Q: A histidine on a helix, near a leucine-glycine loop and several short strands, marks this site on a HicB family protein from a Verrucomicrobiaceae bacterium. These are the sequences.

Target: MVMKTYILIIEGDAVSGYSAYFPDVLGCVTAGDSLDEIRRLAAEALALHLEGDTAPPARSLAEILADPEVASDLDGSELYVPVAYDAEQFAAA

Starting minibinder: DLERELRREASRLMKRAERDGGGDVDEVLREFRDVADEFSSDDPAIRRILKIFNRELLRYLRR

How does the binder sit?

A: Its first and third helices lie against the site. Every structure and every shift in binding here is computed, and none is checked by measurement.

Q: Binder M14, in the first helix, rests on target L26 and G27. What does M14→L do to the strength of the complex?

A: It weakens it greatly in the prediction, leaving no reliable binding mode. Branched leucine may fit this loop less well than slender, flexible methionine.

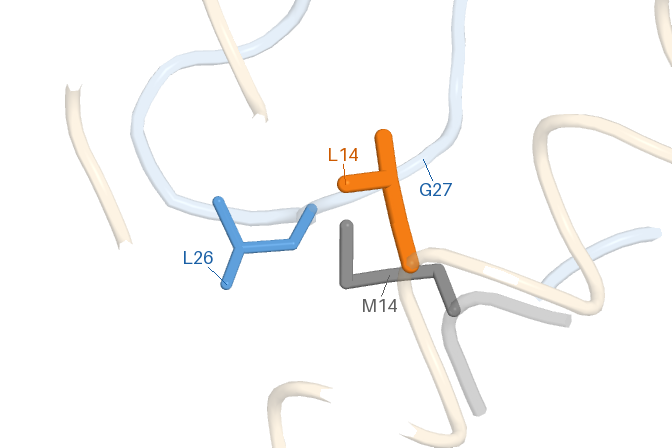
M14→L beside target L26 and G27, with the old side chain gray, the new one orange and target residues blue. These views use one predicted model apiece and draw its polar contacts as dashes; the text goes by what most predictions agree on, which may be fewer bonds.

Q: Binder R55, in the third helix, forms salt bridges with target E11 and D73. Suppose R55→K were present. Would this be a poorer binder?

A: No, it is predicted to be about as good. Lysine keeps the E11 bridge and still lies against D73, so its positive charge may suffice. R55 stays.

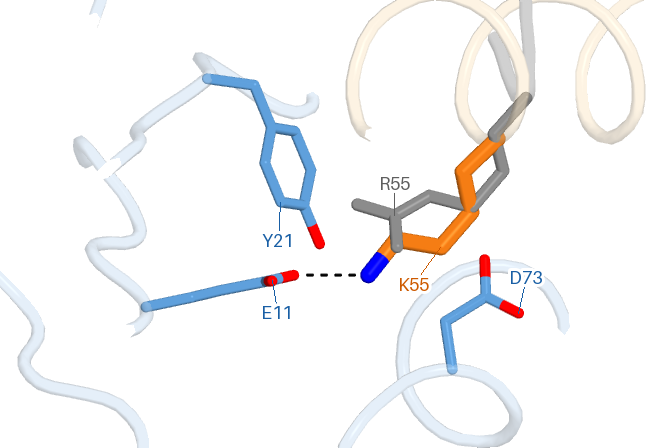
R55→K near target E11, Y21 and D73.

Q: Binder E56 touches target L26 and hydrogen-bonds to the G27 backbone. Would E56→Q disrupt binding?

A: No, it enhances predicted binding and enters the working design. Glutamine makes the same contacts, so the gain may come from removing a charge that is costly to bury against this loop.

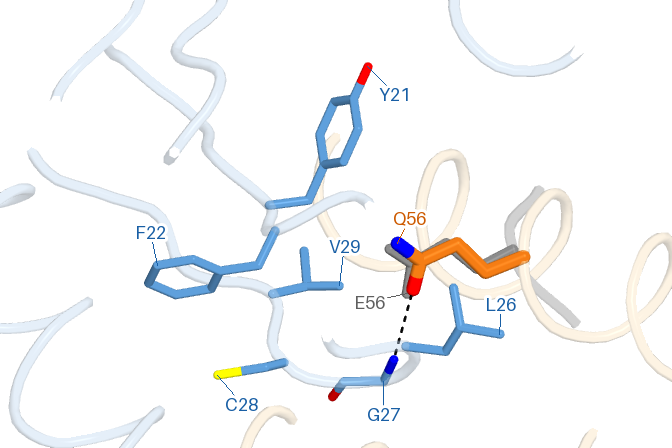
E56→Q among target Y21, L26, G27 and V29.

Q: Binder R59 lies against target E69, bonds to its backbone and pairs with D73. Is R59→N tighter, looser or the same?

A: Looser, as modelled. Asparagine makes only a hydrogen bond to D73, and probably lacks the reach and charge for this acidic helix.

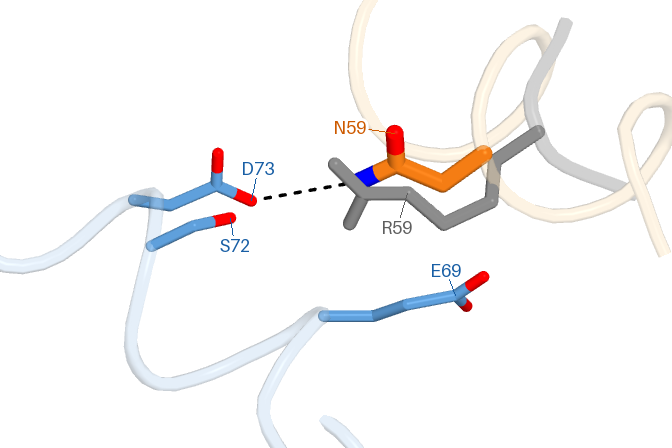
R59→N facing target E69, S72 and D73.

Q: Binder R4, early in the first helix, forms a salt bridge with target E44. Does R4→M undermine the working design?

A: No, it keeps pace in the prediction. Methionine finds no lasting contact, which suggests that the bridge contributes little. R4 is retained.

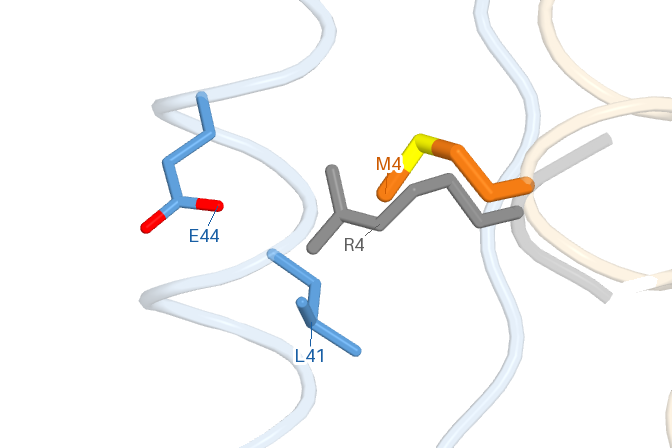
R4→M near target L41 and E44.

Q: Binder M14 sits on target L26 and G27, while binder E18 only grazes L26. What does M14→D/E18→A do to the complex?

A: It is predicted to weaken it severely, and no dependable placement emerges. Aspartate would put a charge against a nonpolar patch, but this step cannot separate the two replacements.

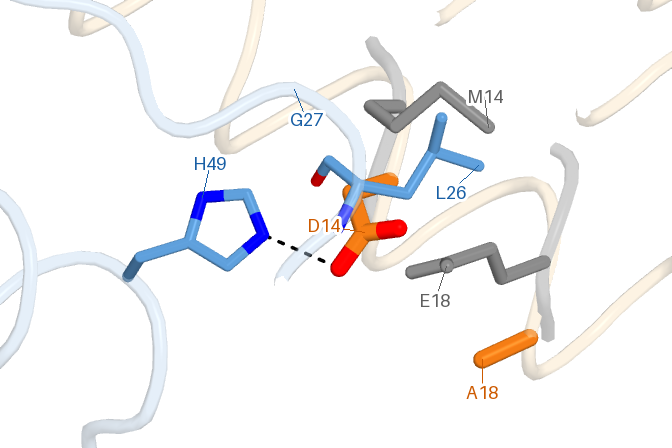
M14→D/E18→A near target L26, G27 and H49.

Q: Suppose M14→W alone were present, over that same target loop. Would this be a poorer binder?

A: Yes, a much poorer one is predicted. Tryptophan touches target L26, G27 and H49 and bonds to the L26 backbone, but binder Y60 loses its contact with L26. Since leucine also fares badly, the spot seems to demand methionine's shape as well as its nonpolar character.

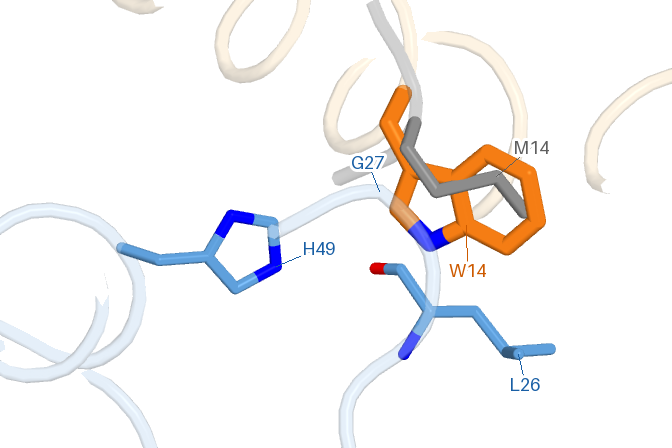
M14→W against target L26, G27 and H49.

Q: Would E18→D, at the binder position that just brushes target L26, disrupt binding?

A: Yes, modelled binding is badly disrupted. Aspartate makes no consistent target contact, and losing so faint a touch hardly explains the drop. Its weaker tendency to form helix may contribute.

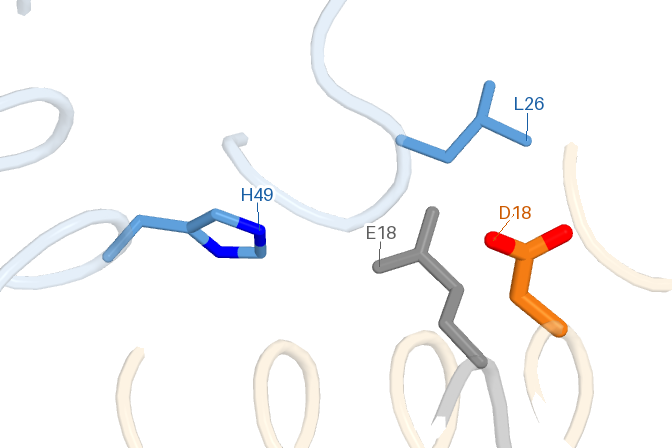
E18→D near target L26 and H49.

Q: Binder R7 lies across target V29 and T30 on a strand. What is the verdict on R7→E?

A: Tighter, by prediction, and it is carried forward. Glutamate rests on T30 and hydrogen-bonds to it, while binder R4 gains contact with target L41. A shorter side chain that accepts hydrogen bonds may suit this strand better.

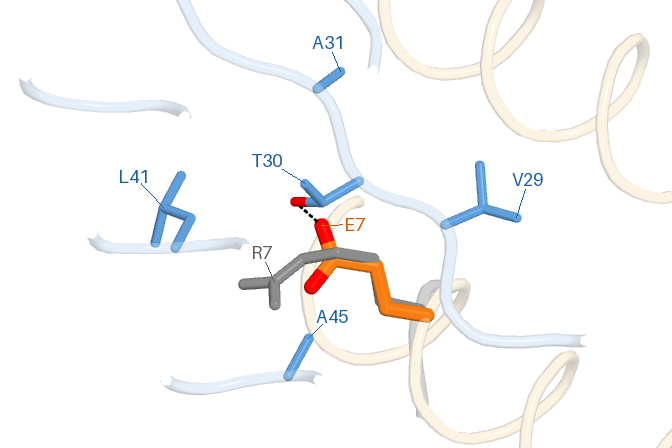
R7→E beside target V29, T30, A31 and L41.

Q: Binder A45, in the third helix, scarcely reaches target A31. Does A45→R undermine what the working design does well?

A: No, it builds on it in the prediction and is kept. Arginine lies along target G17, Y18 and A31, makes a backbone hydrogen bond with S19 and pairs with D33. Binder P44 also comes to rest on target S16. The long side chain seems to fill unused space and carry its charge to an acidic partner.

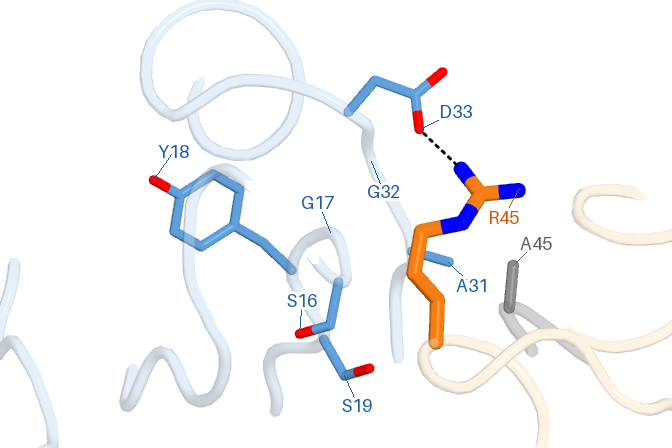
A45→R among target G17, Y18, S19, A31 and D33.

Q: Binder S11 hydrogen-bonds to target H49, and its backbone bonds to that of target G27. What does S11→N do to the complex?

A: It weakens it sharply, with no trustworthy complex predicted. The helix comes very close to the target here, so asparagine is probably too large.

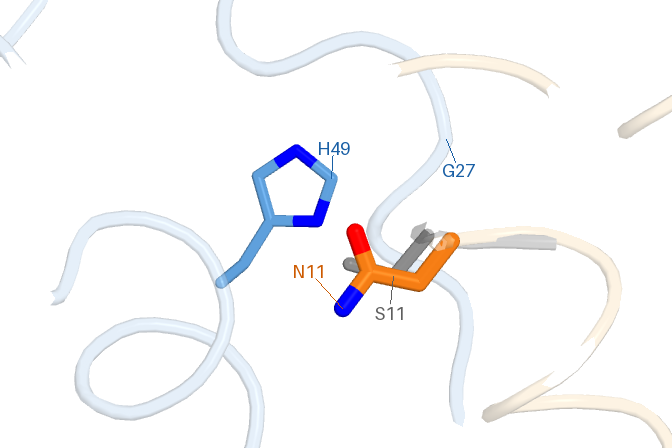
S11→N by target G27 and H49.

Q: Binder E18 skims target L26, and binder R59 engages target E69 and D73. Suppose E18→I/R59→F were present. Would this be a poorer binder?

A: Yes, the prediction is poorer. Isoleucine settles on L26 and phenylalanine on E69, but position 59 loses its salt bridge and hydrogen bond. Lost charge would fit the R59→N result, though either replacement could be responsible.

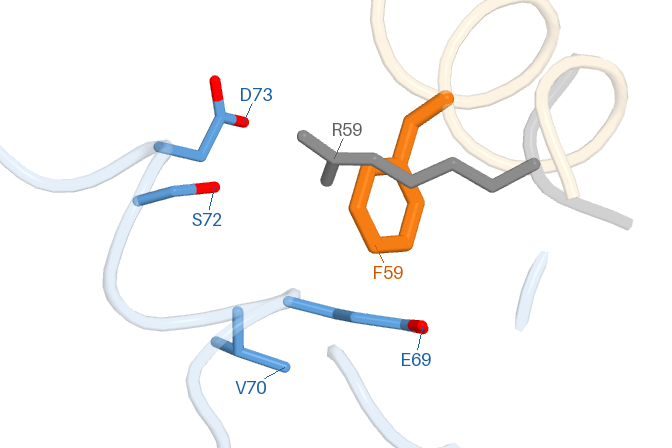
R59→F, one of the paired replacements, near target E69, S72 and D73.

Q: Binder P44 leans on target S16. Would P44→S disrupt binding?

A: Yes, predicted binding suffers heavily, even though serine hydrogen-bonds to the S16 backbone. Proline's rigid ring may shape this end of the third helix in a way that the new bond cannot make up for.

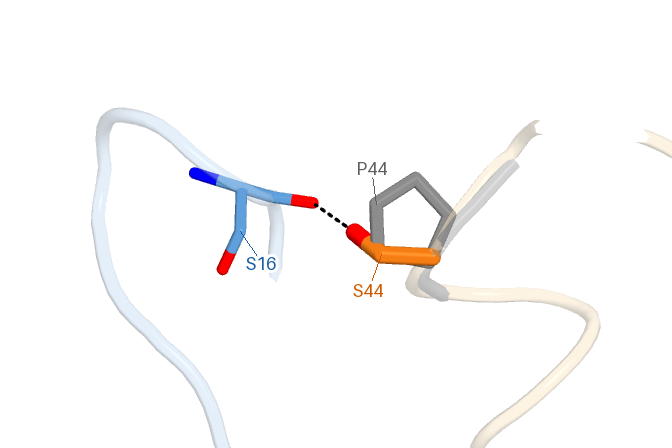
P44→S next to target S16.

Q: Binder R4 touches target L41 and bonds to the A31 backbone, while binder R45 spans target G17 to D33. Is R4→I/R45→A tighter, looser or the same?

A: Far looser in the model, with no convincing arrangement. Giving up the R45 contacts probably hurts, but earlier designs dock with alanine there, so that alone may not explain the size of the loss.

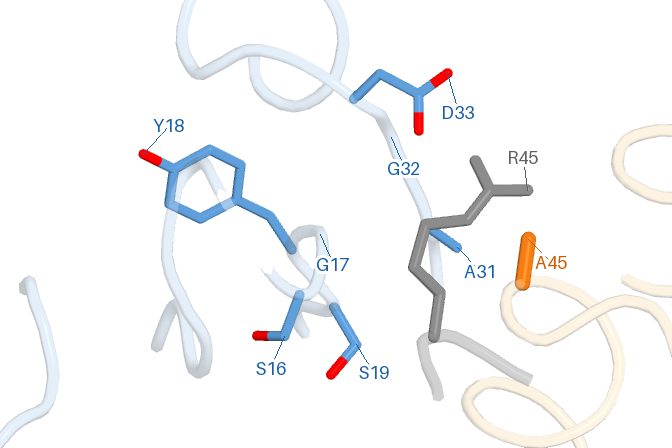
R45→A, one of the paired replacements, near target G17, S19, A31 and D33.

Q: Does R45→L by itself, at that contact with target G17, Y18, S19, A31 and D33, undermine the working design?

A: Yes, it undermines predicted binding. Leucine still touches G17 and A31 but loses the other three. Nonpolar bulk apparently cannot stand in for arginine's length and charge.

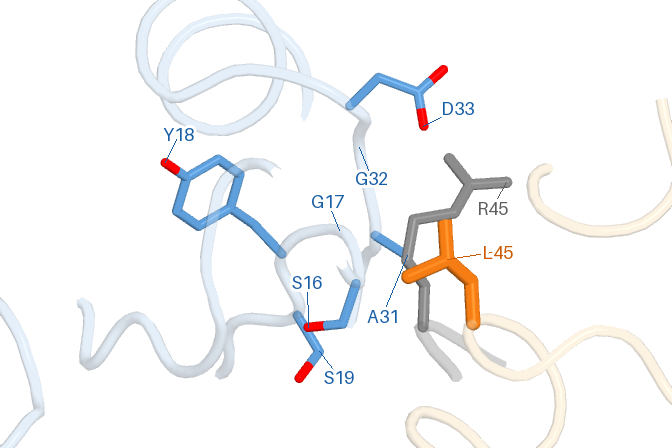
R45→L near target G17, Y18, A31 and D33.

Q: Binder L2, in the first helix, and binder G21, in a loop, have no stable target contacts. What does L2→R/G21→P do to the complex?

A: It strengthens it, as computed, and both join the working design. Neither new residue holds on to the target, although binder E7 gains contact with target V29. The contacts hardly explain the gain. A stiffer loop or a more favorable overall charge might, but neither replacement is tested alone.

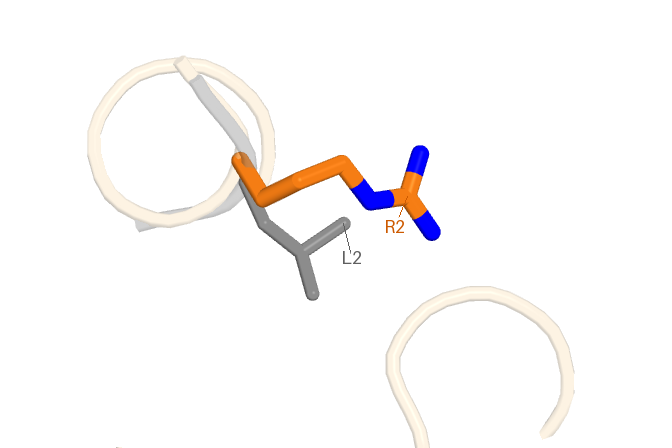
L2→R, with no target residue near enough to be drawn.

Q: Binder K15 rests on target H49, bonds to its backbone and forms a salt bridge with target D53. Suppose K15→E were present. Would this be a poorer binder?

A: Yes, far poorer by prediction, and no credible docking remains. Glutamate would probably repel D53, and it cannot donate the hydrogen bond to the backbone.

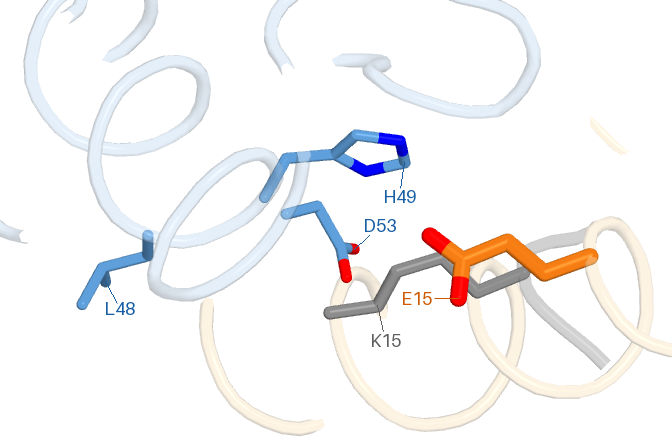
K15→E near target L48, H49 and D53.

Q: Binder A10 lightly touches target G27 and V29. Would A10→V disrupt binding?

A: Yes, it disrupts modelled binding. Valine makes no closer contact, and binder S11 loses its backbone bond to G27. The extra bulk may nudge the helix away from the loop.

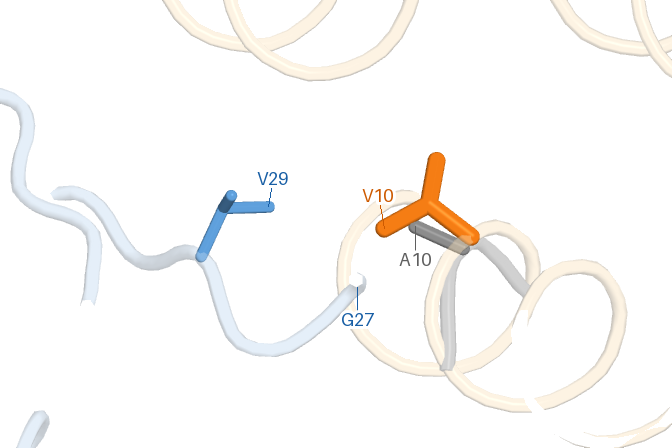
A10→V beside target G27 and V29.

Q: Which design comes out best?

A: The one carrying L2→R/R7→E/G21→P/A45→R/E56→Q. It is predicted to bind far better than the start, and its interface is modelled with confidence.

Final sequence: DRERELEREASRLMKRAERDPGGDVDEVLREFRDVADEFSSDDPRIRRILKIFNRQLLRYLRR

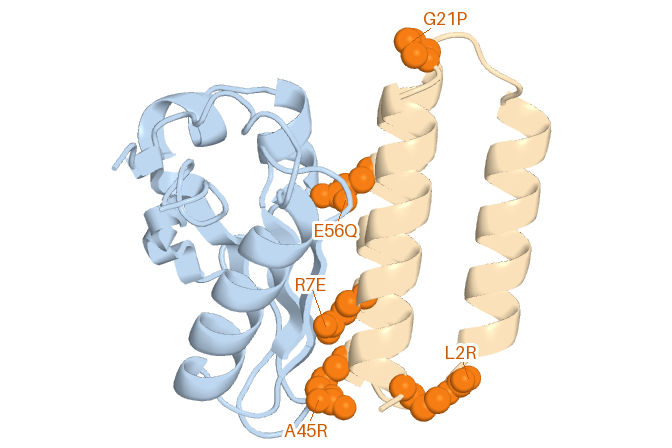
The whole final complex, with the target pale blue, the binder pale orange and the side chains that differ from the start as orange spheres.

Q: What does this target want from a binder?

A: The predictions favor a close fit around target L26, G27 and H49, with small A10 and S11, flexible M14 and neutral Q56 on the binder. Along the target strand from V29 to A31, they favor binder E7. Binder I49, I52, F53 and Y60 supply nonpolar contacts in the models, though no step tests them.

Around that center, they favor long, positive side chains facing acids: binder K15 at target D53, R45 at D33, and R59 at E69 and D73. Binder position 55 takes arginine or lysine, and position 4 tolerates methionine. Binder P44 and E18 are best kept, and R2 with P21 helps as a pair.

They disfavor extra bulk at binder positions 10 and 11, branched or large aromatic side chains at 14, an acid at 15, aspartate at 18, serine at 44, and uncharged replacements at 45 or 59.